Designing a minibinder against a DUF559 domain-containing protein

The site on this DUF559 domain-containing protein, from unclassified Bacteroidota, poses a mixed chemical problem. Flexible lysines and arginines lie among nonpolar side chains and stretches of loop, so a binder must cover greasy surface while repaying the cost of stripping water from charged groups.

The target sequence is: MNNKSDMFYGASPEIFARAKNLRKRVTDAEKNLWNYLKDGSFNGYKFRRQHPIGMFIADFYAHKLKLVIELDGNHHTDNLDVKRYDKERETLMKEWGIQTIRYPNEIALYSPIEIVKDIRKHIQTFEHNLQQSPLTKT

The starting minibinder, 69 residues long, is: QMSLDDFIQLLYDVYDAVFPDKPEDAVEEAVVNAGSSLKDLEEAFLKAVKEEHGEKGYKKAKKALEAAQ

The two are predicted to dock like this:
Amino acid sequence: MNNKSDMFYGASPEIFARAKNLRKRVTDAEKNLWNYLKDGSFNGYKFRRQHPIGMFIADFYAHKLKLVIELDGNHHTDNLDVKRYDKERETLMKEWGIQTIRYPNEIALYSPIEIVKDIRKHIQTFEHNLQQSPLTKT
Amino acid sequence: QMSLDDFIQLLYDVYDAVFPDKPEDAVEEAVVNAGSSLKDLEEAFLKAVKEEHGEKGYKKAKKALEAAQ
Repeated sequence: MNNKSDMFYGASPEIFARAKNLRKRVTDAEKNLWNYLKDGSFNGYKFRRQHPIGMFIADFYAHKLKLVIELDGNHHTDNLDVKRYDKERETLMKEWGIQTIRYPNEIALYSPIEIVKDIRKHIQTFEHNLQQSPLTKT
Repeated sequence: QMSLDDFIQLLYDVYDAVFPDKPEDAVEEAVVNAGSSLKDLEEAFLKAVKEEHGEKGYKKAKKALEAAQ
């Protein structure tokens, strides 16, 4: 039984089906950012889109970095329950060792290079920490 | 021997190389449907590719996967 891999954190078949549906209806912001992320110009760290993680689906996820990039709609979302859900999601992913960085859709549309720069900074810190922690090799 | 997560990452890389800009649904279908071995995962992946992209897609993906291993 393969559905317990670390990459998906126990996601059920229902979550995989939801992720498949989300890939059929990507927003312009998601599509634009994906064009920058899919190239793999991140020292071999690869992003996936609409990636199942437990009961959640990440907009973009790089497993070897344990890094989620989320594109939020307007910060003036109409629903406080949405904001609480996002905070609980971020908290749970952090317990799994997954860092989440969130951006407004406008950044993905008009300044995607800023997201790329942040990812490269994250990689630099991540690789520095691996050099400081020799027990991380398996 | 390659870990399960490393092999799944390889399947993503192979799929992306053969079918650029297509959703990687076949990789995830393989994860949902496969048994516990890397061999079972590979077979499930190639079966899912064949169902999605036909015999031509299957042959391309199989060749690329063999070259990547």

Every structure and binding outcome here comes from computation rather than experiment.

At the outset, the binder's first helix lies against the target's N-terminal loop and Arg48, and its second helix meets target Phe16 and Arg23. Each mutant is made from, and compared with, the working design, meaning the best so far.

The D6S/Y12R mutant looks like a large step backward in predicted binding. Binder Asp6 had formed a salt bridge with target Lys64, and binder Tyr12 had rested on target Arg48. The mutant cannot be placed reliably, so a charge mismatch with this basic surface is only an inference.

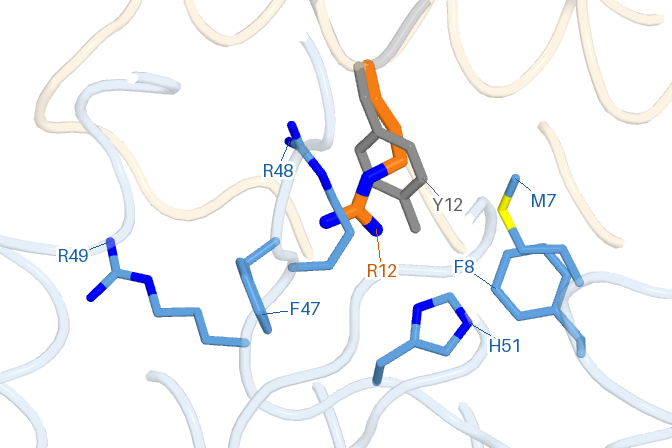
Y12R is overlaid on the earlier pose near target Met7, Phe8, Arg48 and His51, with the old side chain gray, the new one orange and target residues blue. Throughout, dashed lines are the polar contacts of just the one model drawn; the text counts only contacts that most of the models share.

For D6I/D13T, the computed result is a loss in binding. The binder's Asp6 gives up its pairing with target Lys64, and its Asp13 gives up target Lys46 and Arg48. Neither replacement makes much contact, and the binder shifts. Lost charge pairing is a likely cause, though the two mutations cannot be separated.

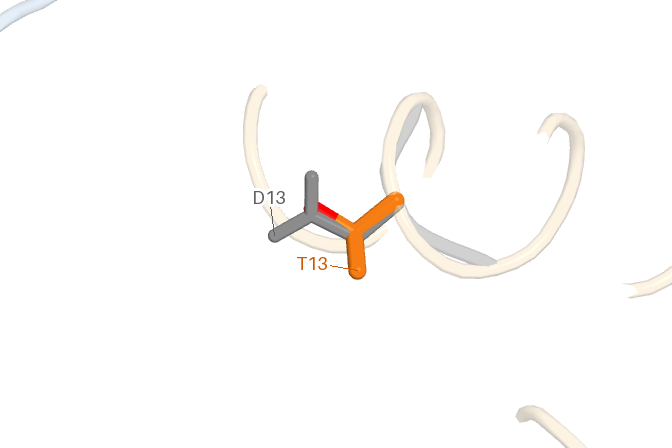
D13T is shown with the old binder overlaid on the new pose and no target residue near enough to draw.

According to the prediction, Q9R binds far worse than the working design. Binder Gln9 only brushes target Met7, Lys46 and Arg48, and with arginine no dependable complex emerges. Repulsion from those basic neighbours is a reasonable guess.

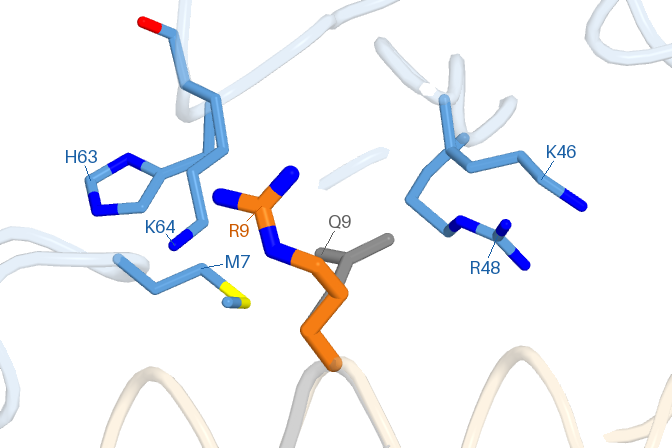
Q9R is overlaid on the earlier pose near target Met7, Lys46 and Arg48.

For L41A, predicted affinity is far lower. Leu41, in the binder's third helix, has no lasting contact with the target, yet the mutant's placement becomes uncertain. Contacts do not explain this; perhaps the leucine supports the fold.

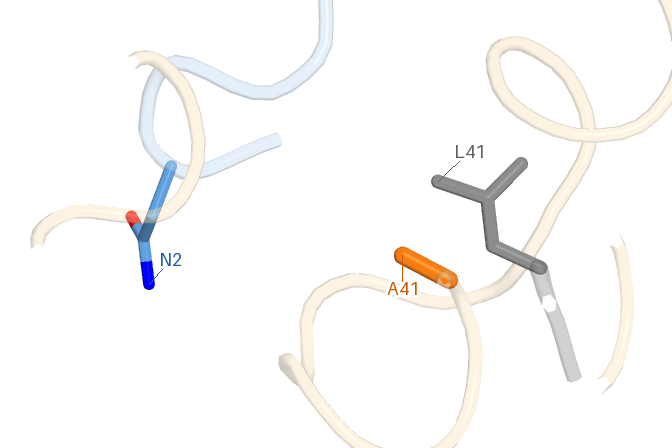
L41A is shown with target Asn2.

With K22Q/E28D in place, the binder is expected to bind better. Its residue 22 grazes target Arg49 before and after. The shorter Asp28 keeps target Phe16 and the salt bridge to Arg23, but leaves Pro52. Elsewhere, binder Gln9 gains a backbone hydrogen bond with target Arg48, and binder Val31 reaches Phe16, which may reflect closer seating. Both mutations enter the working design and share the credit.

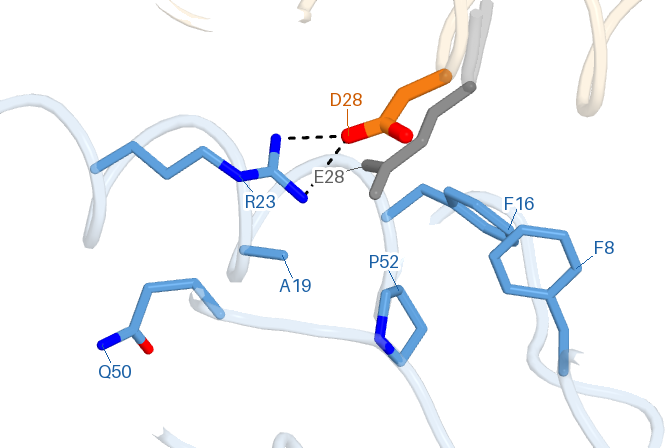
E28D is shown with target Phe16, Arg23 and Pro52.

The L4Q/D28V mutant looks like a major setback in the model. Binder Leu4 had lain against target Lys4 and Ser5, while binder Asp28 had met target Phe16 and Arg23. Valine cannot form the salt bridge, but without a trustworthy pose or single mutants the blame stays unassigned.

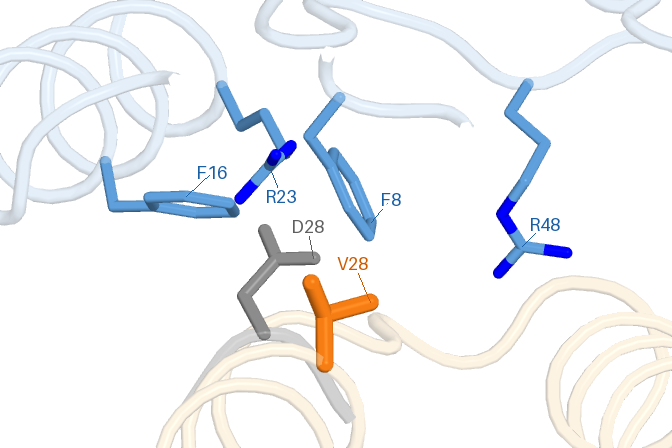
D28V is shown with target Phe8, Phe16, Arg23 and Arg48.

When binding is computed for K60A, the result is a large loss. Neither side chain at this position in the binder's fourth helix holds the target. Still, binder Leu4 and Asp5 lose contacts in the target's N-terminal loop while other contacts form. How the effect travels is unclear.

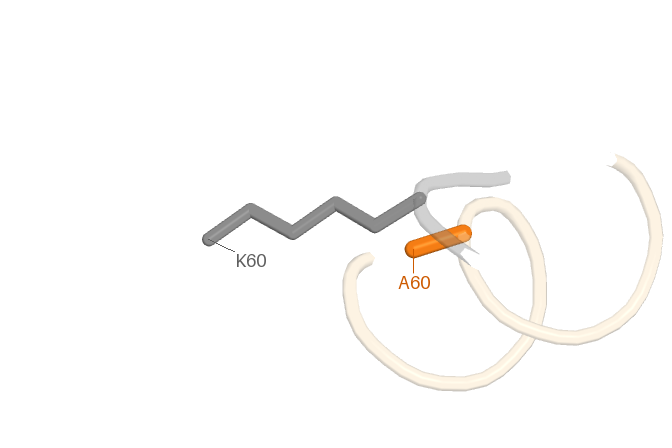
K60A is shown with no target residue within drawing distance.

The prediction has Q9E binding better than the working design. Binder residue 9 stays against target Met7 and trades its backbone hydrogen bond with target Arg48 for a salt bridge, while binder Asp13 settles against target Lys46. Glutamate is nearly glutamine's shape, so charge probably supplies the gain. Glu9 is carried forward.

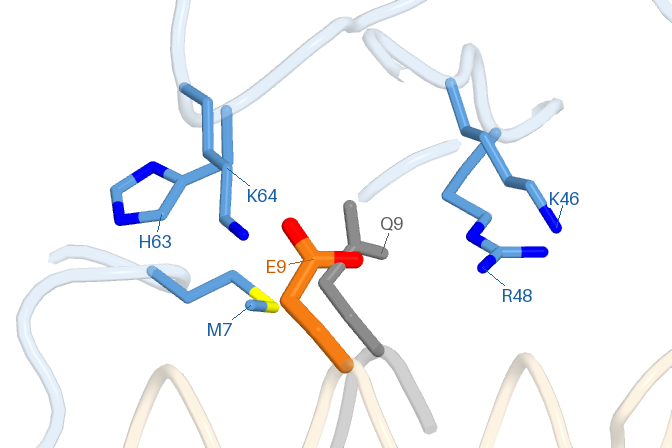
Q9E is shown with target Met7, Lys46 and Arg48.

Modelled affinity for Y12R/D21Q is lower. Binder Arg12 gains a hydrogen bond to target His51 but sets a positive charge beside target Arg48, where tyrosine was neutral. Binder Gln21 reduces a salt bridge with target Lys38 to a hydrogen bond, and binder Ile8 leaves target Phe8. The new bond apparently cannot cover these costs.

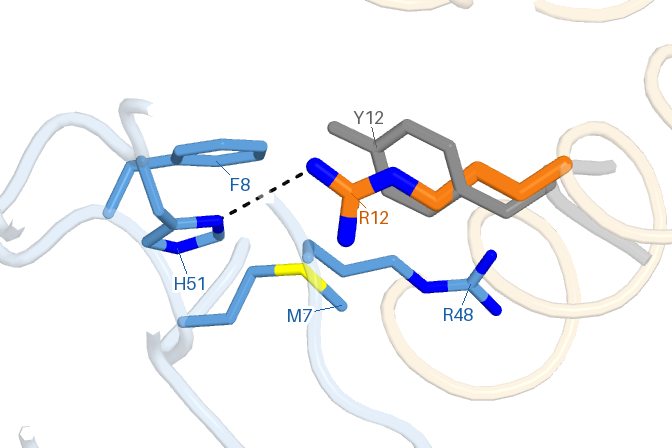
Y12R is shown with target Met7, Phe8, Arg48 and His51.

With V32M in place, the binder is predicted to bind worse. Methionine touches target Pro13 and Phe16 as valine did, but neighbouring binder Val31 loses Phe16. The longer side chain may prop the helices apart.

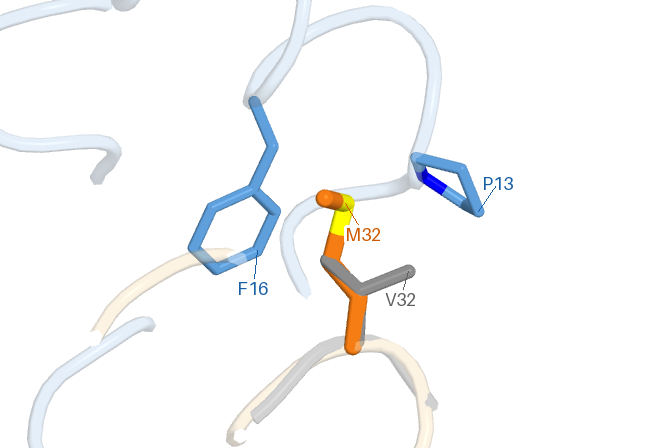
V32M is shown with target Pro13 and Phe16.

The P23F mutant looks like an improvement in predicted binding. In the binder's loop, Pro23 hardly reaches target Arg23, whereas Phe23 lies against target Arg23, Val26 and Arg49. Arginine offers a hydrocarbon stem and a flat end, both good partners for a ring, and this seems to outweigh the lost packing of binder Asp13 against target Lys46. Phe23 joins the working design.

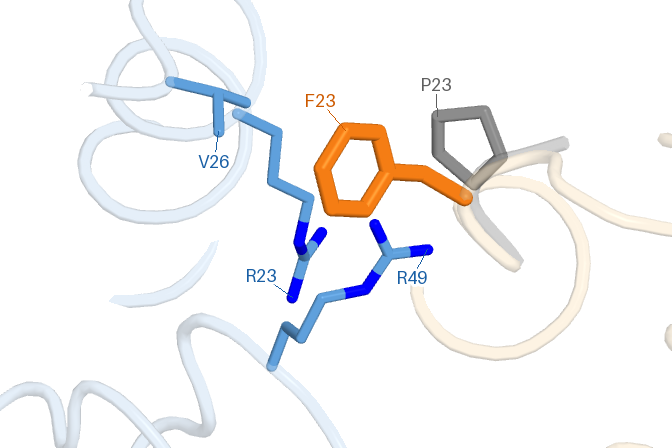
P23F is shown with target Arg23, Val26 and Arg49.

For E9T, the result is a steep loss in computed binding. Threonine scarcely reaches target Met7 and gives up the salt bridge to target Arg48, which also parts from binder Asp16 and Glu24. A short, branched side chain here appears to unsettle the whole acidic cluster.

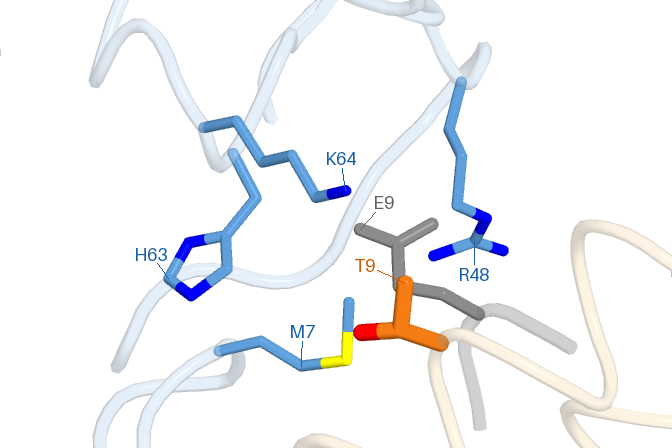
E9T is shown with target Met7, Arg48, His63 and Lys64.

According to the prediction, D5P/E24D binds far worse. Binder Asp5 had hydrogen-bonded to target Ser5 and the backbone of target Asp6 and Met7; proline only skims them. Binder Asp24 keeps the bridge to target Arg48, although binder Glu9 and Asp13 lose theirs. The contacts cast suspicion on proline without isolating it.

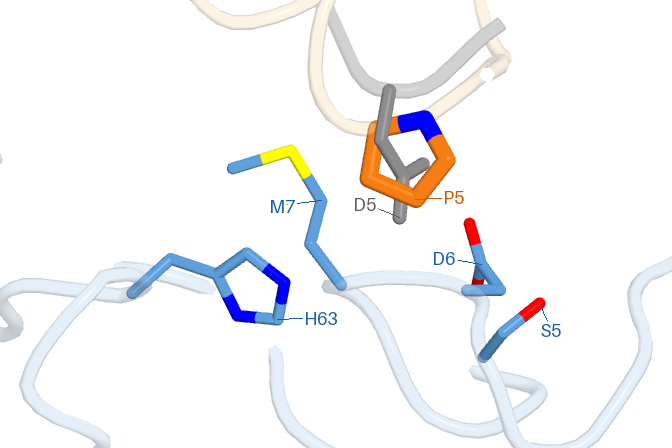
D5P is shown with target Ser5, Asp6, Met7 and His63.

Predicted affinity for E9L is similar to that of the working design, which keeps Glu9. Leucine forfeits the bridge to target Arg48 but retains target Met7 and adds packing against target Lys64. Given threonine's result, it seems that packing can replace charge here if the side chain reaches far enough.

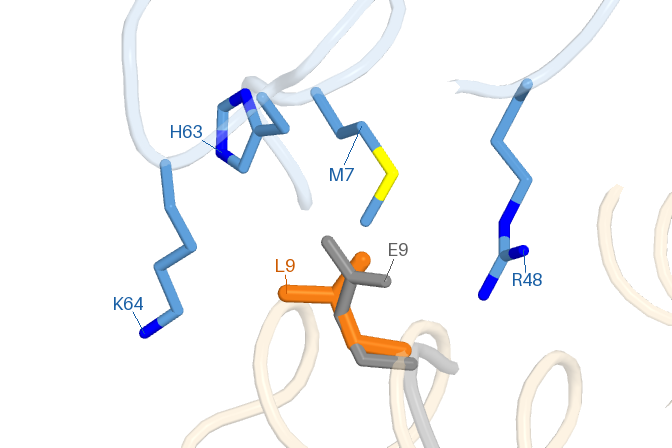
E9L is shown with target Met7, Arg48, His63 and Lys64.

With D5K/I8F in place, binding is expected to be far weaker. Binder Lys5 pairs with target Asp6 but lacks aspartate's hydrogen bonds, and binder residue 8 moves from target Met7 and Phe8 to Lys4. The binder shifts, breaking bridges from its Glu9 and Asp13. Relieving one like-charge pair seems too little compensation.

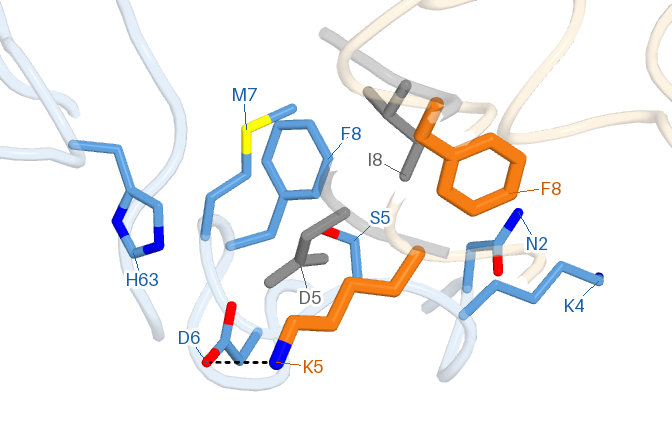
D5K/I8F is shown with target Lys4, Ser5, Asp6, Met7 and Phe8.

The I8G mutant looks like a long step backward in the model. Binder Ile8 had covered target Met7 and Phe8; glycine makes only glancing contact with Met7, and binder Asp5 stops packing there too. Glycine probably leaves a hydrophobic gap and may also loosen the helix.

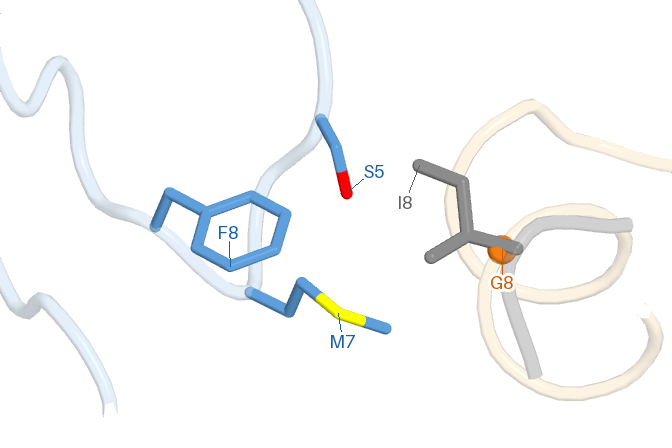
I8G is shown with target Ser5, Met7 and Phe8.

Computed binding for L4F/F23D shows a large loss. Binder Phe4 fails to keep leucine's hold on target Lys4 and Ser5. Binder Asp23 stays on target Arg23 and bridges to Arg49, but abandons Val26. The pose moves and binder Asp5 changes hydrogen-bond partners, so the added salt bridge comes with wider disruption that either mutation could cause.

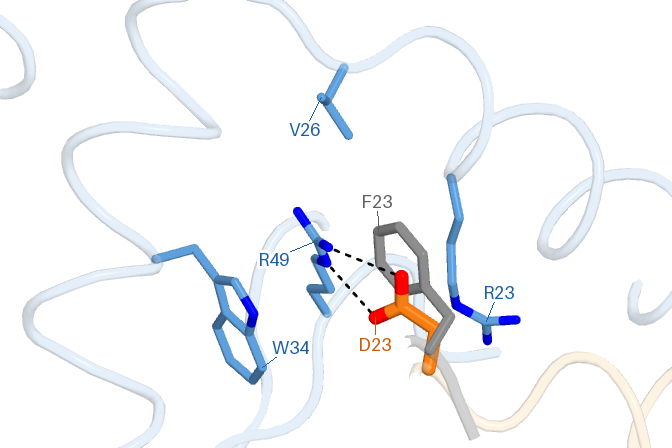
F23D is shown with target Arg23, Val26, Trp34 and Arg49.

The prediction has D28E binding about as well as the working design, so Asp28 stays. Both acids meet target Phe16 and Arg23, and glutamate's added contact with target Phe8 brings no clear benefit. This cautions against crediting the earlier K22Q/E28D gain to aspartate alone.

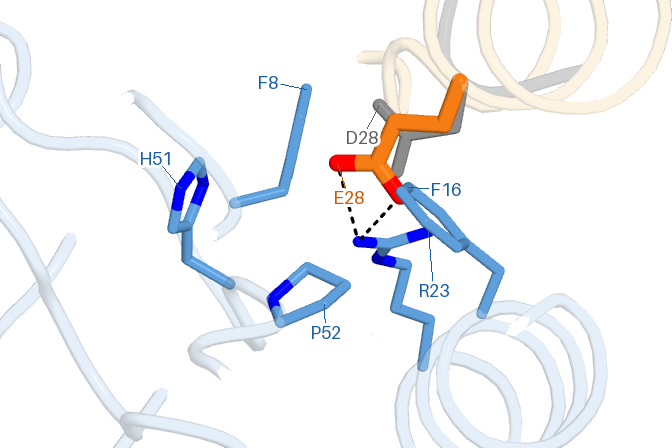
D28E is shown with target Phe8, Phe16 and Arg23.

The best design overall carries Q9E/K22Q/P23F/E28D and is predicted to bind far better than the start, with a confidently modelled interface.

Its sequence is: QMSLDDFIELLYDVYDAVFPDQFEDAVDEAVVNAGSSLKDLEEAFLKAVKEEHGEKGYKKAKKALEAAQ

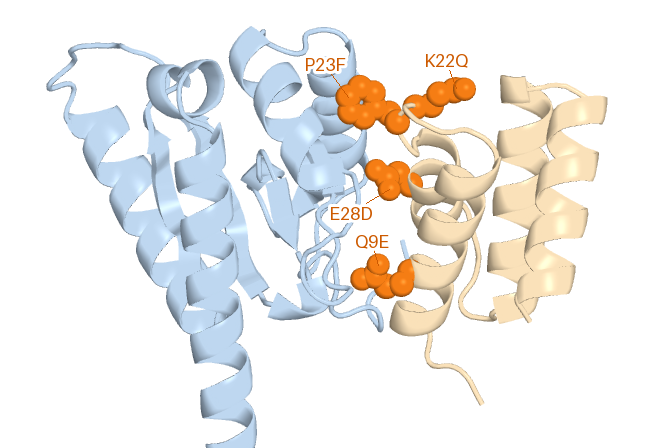
The final complex is shown with the target pale blue, the binder pale orange and the Q9E/K22Q/P23F/E28D side chains as orange spheres.

The predictions favor an acidic binder face with well-fitted nonpolar contacts. Binder Glu9, Asp13, Asp16 and Glu24 surround target Arg48, with binder Tyr12 alongside, and binder Asp21 pairs with target Lys38. Binder Asp25 and either acid at position 28 meet target Arg23. Position 9 accepts leucine as readily as glutamate, but not threonine or arginine.

The target's N-terminal loop appears to suit binder Leu4, the hydrogen-bonding Asp5 and the hydrophobic Ile8. The models also favor an aromatic ring at binder position 23 and compact valines at 31 and 32 against target Phe16. They argue against adding positive charge along the first helix, stripping its acids, removing the side chain at 8 or lengthening the one at 32. They also favor keeping binder Leu41 and Lys60, although neither steadily touches the target.